User: A tryptophan sits among tyrosines, glycines and acidic helix residues at one site on the antirestriction protein KlcA. How does this nanobody meet that surface?

Target: MNINTVITRQLVDDEQRIEQTARLFGIHFPLRLEPAVYALAGKLSPDYNGGYWEFYTLSNGGFYMAPYADQDFQVICHNGYAGDLSADALGITVCLYAYSHLSFSDIAGFAETCAQQYHWLREYMLDHPEAQSILAAID

Starting nanobody: EVQLVESGGGQVETGGSLRLSCQASGSLSSDARVAWFRQRPGKEREFVATIFYRSDKITYGSSVKGRFTISRDNAKSTVYLQMNSLKPEDTAVYYCYATDKGYASWGQGTQVTVSS

The two are predicted to dock like this:
Amino acid sequence: MNINTVITRQLVDDEQRIEQTARLFGIHFPLRLEPAVYALAGKLSPDYNGGYWEFYTLSNGGFYMAPYADQDFQVICHNGYAGDLSADALGITVCLYAYSHLSFSDIAGFAETCAQQYHWLREYMLDHPEAQSILAAID
Amino acid sequence: EVQLVESGGGQVETGGSLRLSCQASGSLSSDARVAWFRQRPGKEREFVATIFYRSDKITYGSSVKGRFTISRDNAKSTVYLQMNSLKPEDTAVYYCYATDKGYASWGQGTQVTVSS
């Protein structure tokens, strides 16, 4: 039996965000990842106008962030995808874009971490209700 | 989007005190998180202190706990770092970082130099 066939999500408590993000990404979370995620959300969605975000850890080692909102977001990507995603699917999509971009950075340890995080998040999202739309958005 | 400006840096002798200020260009919401980081010579930027506005939860880095105090003044949209019992190893550029409602910003930094 494969114990890791089911990937679960856990909300990161607000008070533990610094500790958990430092454990996963070190200083590069506030220096690189968090700003990139928020900027990409605004770049990919004309409906994005800020808001509170929730942070999640995944049982396979993954991490992602998503807006805490009860709305859909129009998403328009350079690859030609255009559609609506839930707040959660937007977060997953934006984080996959951010990890992909940052995996090419000159910061070898961080770049490798982002590449690994991309694959863990992609593994998780394949069972997401909006998986087909997320896959189309990221290519 | 919020711009941050640090001030209050300077030179001080070992054992002295300084108070740094981080002023935001606009009002920070109750969901804001404001942090101080520093970059010592030849080192990577490191965490110093943070405050979460909603709960007023404060966390300090181990090297500064008991010596530094973070506080805020909402009327001035300003966060302070009171630095007491300063040591030469506290010499660094100190940076303010804020996240609020899906935006994040870094300040330009202020130099603190602690002479022996």

Reply: All structures and outcomes here are computed predictions, with no assay behind them. Numbering is sequential along each chain, without an antibody scheme.

The binder's Arg33, in CDR1, forms a salt bridge with target Asp14. In CDR3, Tyr97 hydrogen-bonds to target Glu34, while the backbones of Lys101 and Gly102 bond to target Gly51. Framework residues Phe37, Phe47 and Trp106 together cover the target's hydrophobic Ile18, Ile27, Pro30 and Leu31. This is the working design until a trial improves on it.

User: What do R33N and S55L do?

Reply: They are predicted to be damaging, with some doubt, and are not kept. Arg33 lies near the like-charged target Arg17, but holds target Asp14 by both side chain and backbone. The shorter Asn33 loses those bonds and only grazes Arg17. In CDR2, Ser55 brushes target Glu15, whereas Leu55 rests against Asp14. Binder Phe52 gains contact with Arg17, and Thr99 leaves target Glu34. The new packing may not repay the losses.

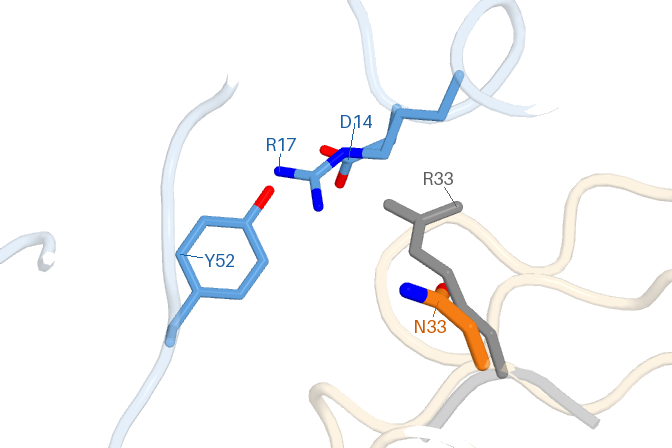
R33N near target Asp14, Arg17 and Tyr52, with the old side chain gray, the new one orange and the target's residues blue. Here and below, any dashes link polar atoms that lie close in one sampled model; the text goes by what most predictions agree on, which may be fewer bonds.

User: What about F52Y with T99Q?

Reply: The pair is predicted to be severely damaging. In the working design, Phe52 in CDR2 lies against target Asp14, and Thr99 in CDR3 against target Glu34. The variant has no reliable placement on the target, so its contacts cannot explain the result.

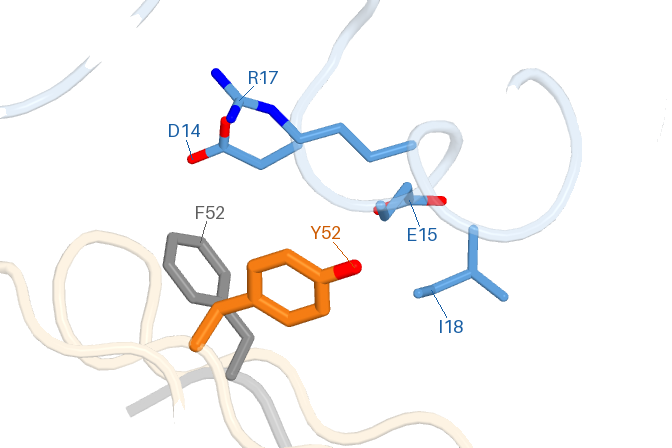
F52Y beside target Asp14, Glu15, Arg17 and Ile18.

User: And S55E, T99Q and Y103F?

Reply: These too are predicted to be very damaging, leaving the binding geometry uncertain. Binder Tyr103 ordinarily touches target Gly50. Glu55 might be repelled by target Glu15, though T99Q, shared with the previous trial, is also suspect.

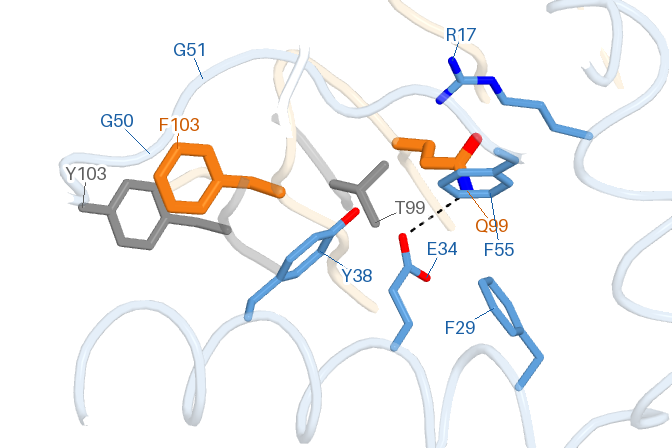
T99Q and Y103F with target Glu34, Tyr38, Gly50 and Gly51.

User: How do R33Y, T50S and Y97F fare?

Reply: They are predicted to be strongly damaging. Phe97 lacks the hydroxyl that bonds to target Glu34, Ser50 trims a CDR2 side chain resting on target Ile18, and Tyr33 cannot form a salt bridge. No dependable complex emerges to show which matters.

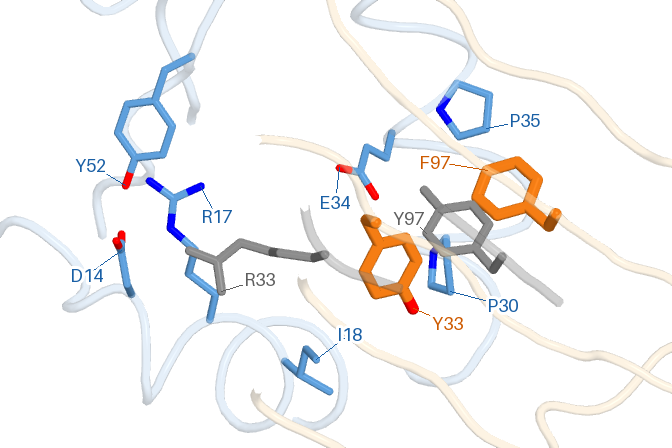
R33Y and Y97F with target Asp14, Arg17, Pro30 and Glu34.

User: What happens with R33H and Y97I?

Reply: Together they are predicted to be highly damaging, and the new contacts are unresolved. Binder Tyr97 lies on target Pro30 while reaching Glu34. Isoleucine stays hydrophobic but cannot supply that hydrogen bond, a possible cost alongside the loss of Arg33.

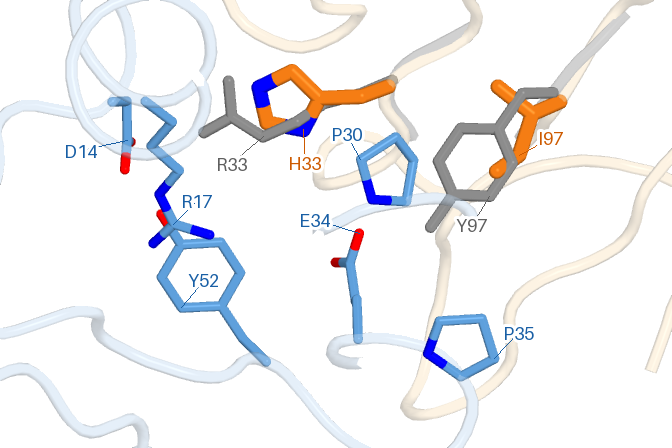
R33H and Y97I, overlaid on the working design's pose, near target Asp14, Arg17, Pro30 and Glu34.

User: Suppose R33N comes with G102D?

Reply: That is predicted to be severely damaging, with no trustworthy fit. The backbone of binder Gly102 bonds to target Tyr48 and Gly51. Since R33N still yields a defined complex alongside S55L, suspicion falls on aspartate, which may crowd this close approach between loops.

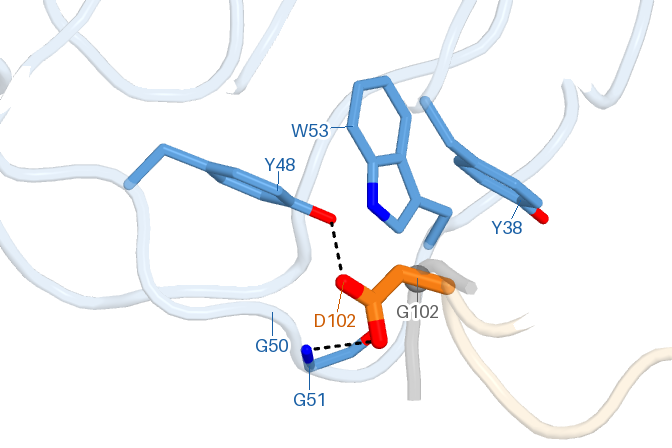
G102D beside target Tyr48, Gly50, Gly51 and Trp53.

User: What of K57Q and Y97F?

Reply: They are predicted to be very damaging, and the nanobody's position becomes unclear. Gln57 removes a positive CDR2 charge beside target Glu15, and Phe97 again cannot bond to target Glu34. Either could matter on this acidic surface.

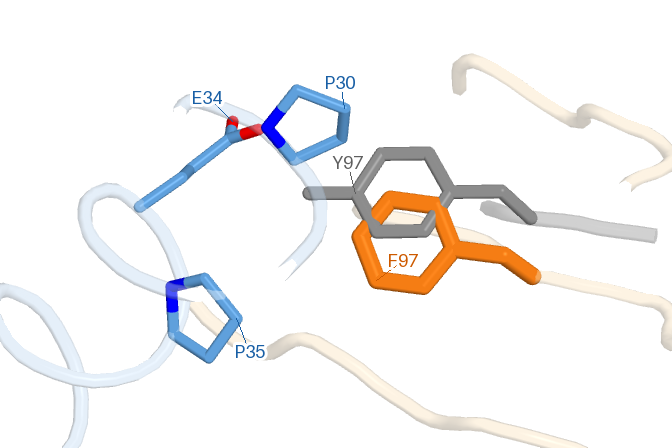
Y97F with target Pro30, Glu34 and Pro35.

User: And F52H, S55K and T99H?

Reply: This trial is predicted to be strongly damaging. The original residues meet target Asp14, Glu15 and Glu34, respectively. Lysine near Glu15 looks attractive by charge, but no credible arrangement supports that pairing or explains the loss.

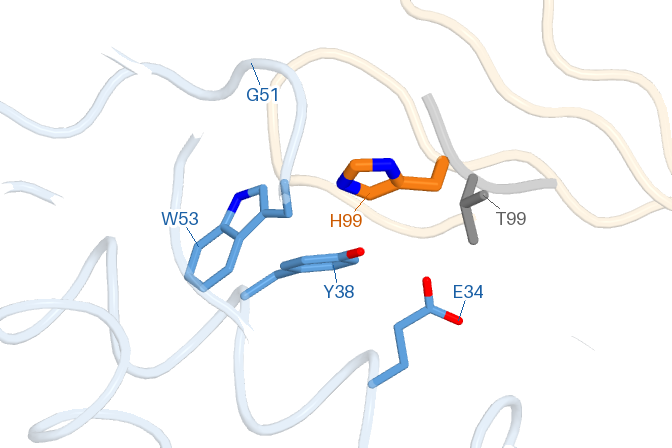
T99H among target Glu34, Tyr38, Gly51 and Trp53.

User: What follows from R33N, F52Y and Y97V?

Reply: A heavily damaging result is predicted. Two binder contacts with target Asp14 are altered, and valine replaces the ring that spans target Pro30 and Glu34. With the new interface undefined, the blame cannot be divided.

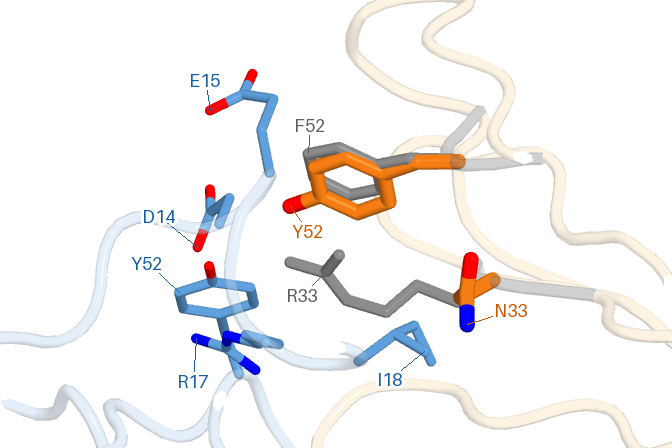
R33N and F52Y, superimposed on the working design's pose, near target Asp14, Glu15 and Arg17.

User: How about F52S with Y103W?

Reply: The combination is predicted to be very damaging. Serine removes the ring against target Asp14, while tryptophan enlarges the one by target Gly50. Lost packing is a plausible cause, though the variant cannot be placed with confidence.

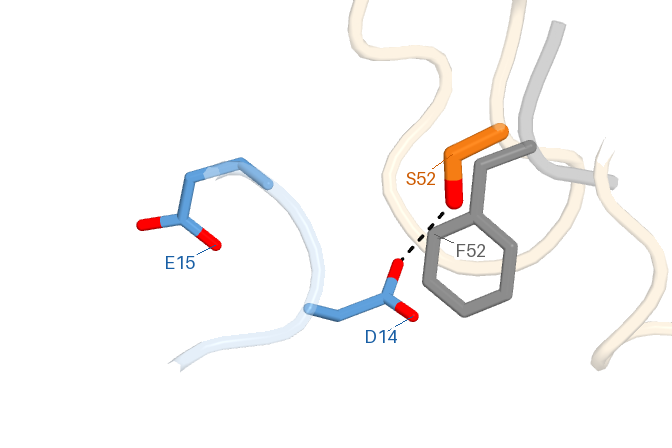
F52S beside target Asp14 and Glu15.

User: What do G102M and A104P do?

Reply: They are predicted to be severely damaging, with no settled binding mode. Binder Ala104 sits against target Pro35 and Tyr38. Losing glycine and adding proline both restrict the backbone, which may keep CDR3 from making its bonds to target Tyr48 and Gly51.

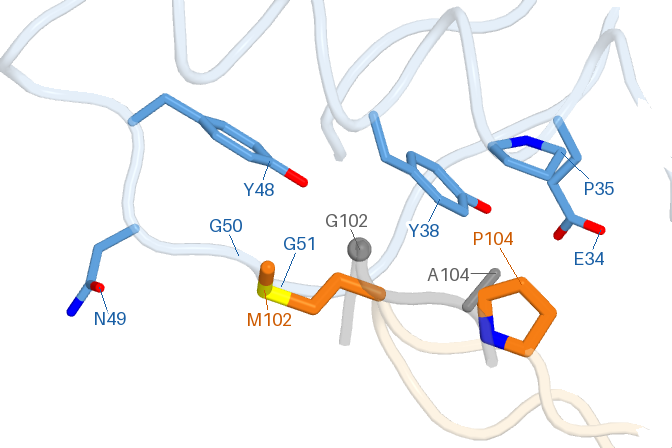
G102M and A104P with target Pro35, Tyr38, Tyr48 and Gly51.

User: And R33Y, S55I and T99N?

Reply: Strongly damaging is again the prediction. The changes remove the salt bridge to target Asp14, put a hydrophobic group near Glu15 and alter a neighbour of Glu34. What replaces those contacts is uncertain.

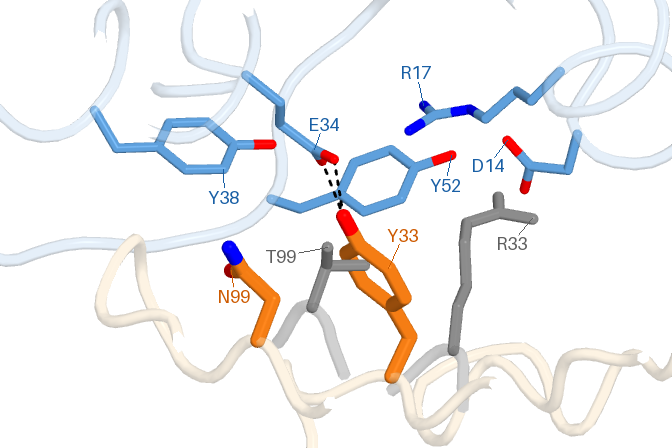
R33Y and T99N near target Asp14, Arg17, Glu34 and Tyr38.

User: What about D31G, F52H and S55T?

Reply: These are predicted to be highly damaging. Glycine deletes the CDR1 side chain that meets target Tyr52, while the others alter CDR2 beside target Asp14 and Glu15. The modelled complex is too doubtful to reveal a cause.

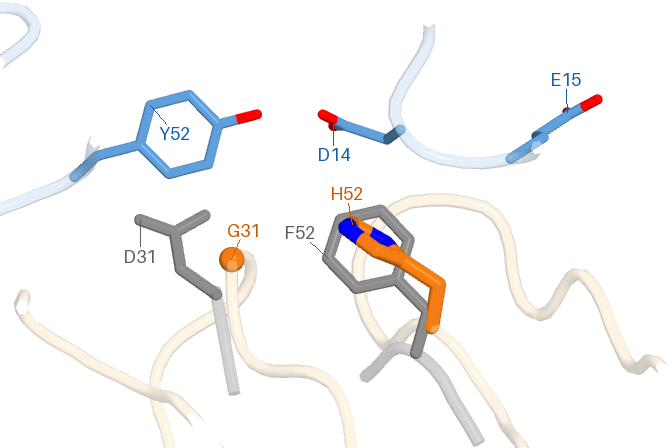
F52H and D31G with target Asp14, Glu15 and Tyr52.

User: How do D31W, T50M and T99K turn out?

Reply: The set is predicted to be very damaging. Small binder residues facing target Tyr52, Ile18 and Glu34 all grow. Crowding is possible, but there is no reliable geometry to confirm it.

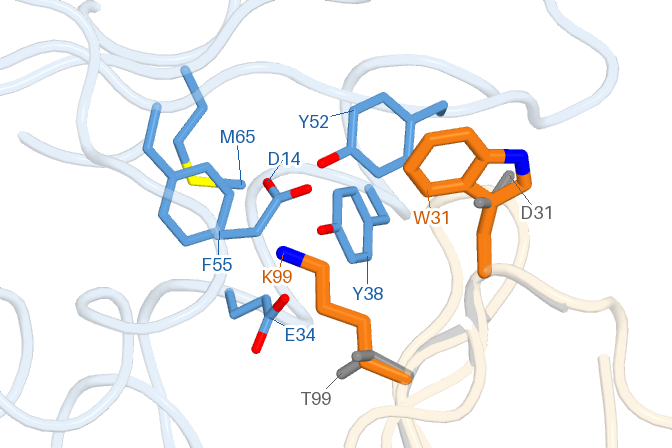
D31W and T99K, overlaid on the working design's pose, near target Glu34, Tyr38 and Tyr52.

User: What happens with R33E and F52K?

Reply: They are predicted to be severely damaging, leaving no clear interface. Both original residues touch target Asp14. Binder Glu33 could turn attraction into repulsion there, and Lys52 apparently does not compensate.

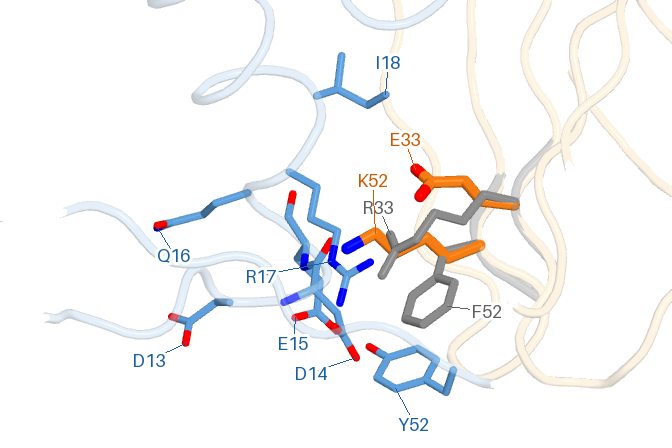
R33E and F52K beside target Asp14, Glu15, Arg17 and Ile18.

User: What do K57Y, G102I and Y103S do?

Reply: The three are predicted to be highly damaging, so the working design is still the starting one. Tyr57 removes the charge beside target Glu15, and Ser103 the ring against target Gly50. The branched Ile102 may obstruct CDR3's approach to target Tyr48 and Gly51, which would fit the other replacements of that glycine, but the complex is too poorly defined to tell.

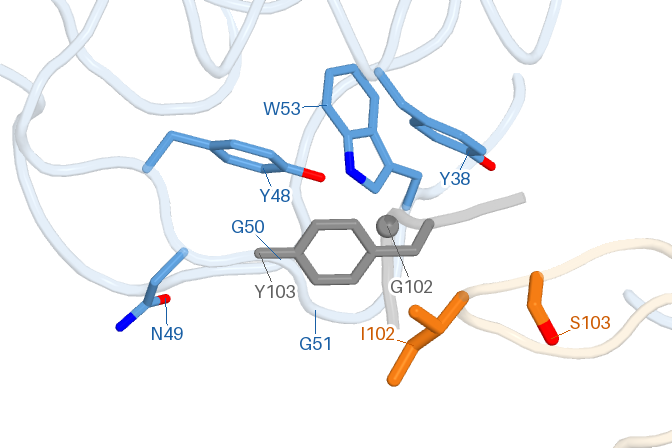
G102I and Y103S with target Tyr38, Tyr48, Gly50 and Gly51.

User: And R33Y, K57H and K101R?

Reply: This trial is predicted to be advantageous, and all three changes enter the working design. Tyr33 gives up the salt bridge but keeps the bond to the backbone of target Asp14. It also hydrogen-bonds to target Arg17, where two positive charges previously stood close. His57 still touches target Glu15, and Arg101 retains the backbone bond to target Gly51.

Relief of repulsion may help, but R33Y also appears in two damaging trials, so its companions matter and it cannot take sole credit.

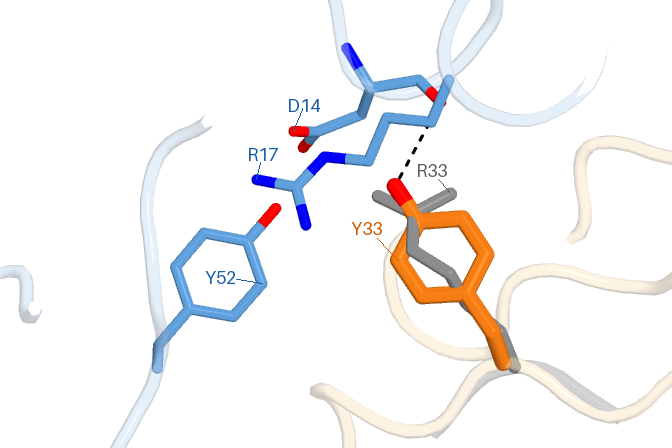
R33Y near target Asp14, Arg17 and Tyr52.

User: What about R101Y with Y103W?

Reply: The pair is predicted to be advantageous over the updated working design, and both changes are kept. Binder Arg101 contributes only a backbone bond to target Gly51. Tyr101 instead nestles against target Tyr38, Gly51, Tyr52 and Trp53, hydrogen-bonds to Arg17 and makes a backbone bond to Tyr48. Its ring plausibly suits that aromatic cluster, with a hydroxyl for the polar edge.

Binder Trp103 trades contact with target Gly50 for a light touch on Tyr38. Binder Tyr33 loses its bond to target Asp14 and its packing on Arg17, and now lies against and bonds to target Glu34, which binder Thr99 leaves. Binder Phe52 gains contact with target Arg17. The contacts point toward Tyr101, but no trial separates the two changes.

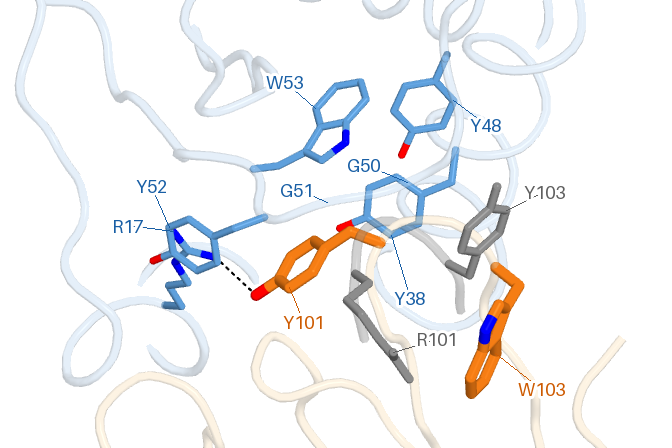
R101Y and Y103W among target Arg17, Tyr38, Tyr48, Gly51, Tyr52 and Trp53.

User: Which design is best overall?

Reply: It is this working design, with R33Y, K57H, K101Y and Y103W relative to the start. Together they are predicted to be greatly advantageous, and the interface is confidently modelled.

Final nanobody: EVQLVESGGGQVETGGSLRLSCQASGSLSSDAYVAWFRQRPGKEREFVATIFYRSDHITYGSSVKGRFTISRDNAKSTVYLQMNSLKPEDTAVYYCYATDYGWASWGQGTQVTVSS

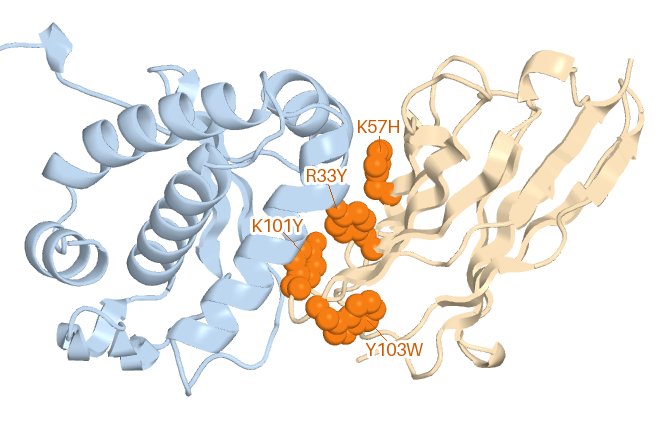
The whole final complex, with the target pale blue, the binder pale orange and the side chains that differ from the start as orange spheres.

User: What does this target want from a binder?

Reply: The predictions favor aromatic side chains that also form hydrogen bonds: binder Tyr101 among target Tyr38, Tyr52 and Trp53, reaching Arg17, and binder Tyr33 and Tyr97 at target Glu34. They also favor keeping binder Phe52 against target Asp14 and Arg17. Framework Phe37, Phe47 and Trp106, never varied, cover the target's hydrophobic Ile18, Ile27, Pro30 and Leu31.

Small residues appear to suit binder positions 50, 99, 102 and 104. The predictions argue against replacing Gly102 or Thr99, removing the hydroxyl of Tyr97, or putting a more polar residue at binder position 52. Every trial combines changes, so each of these preferences remains an inference.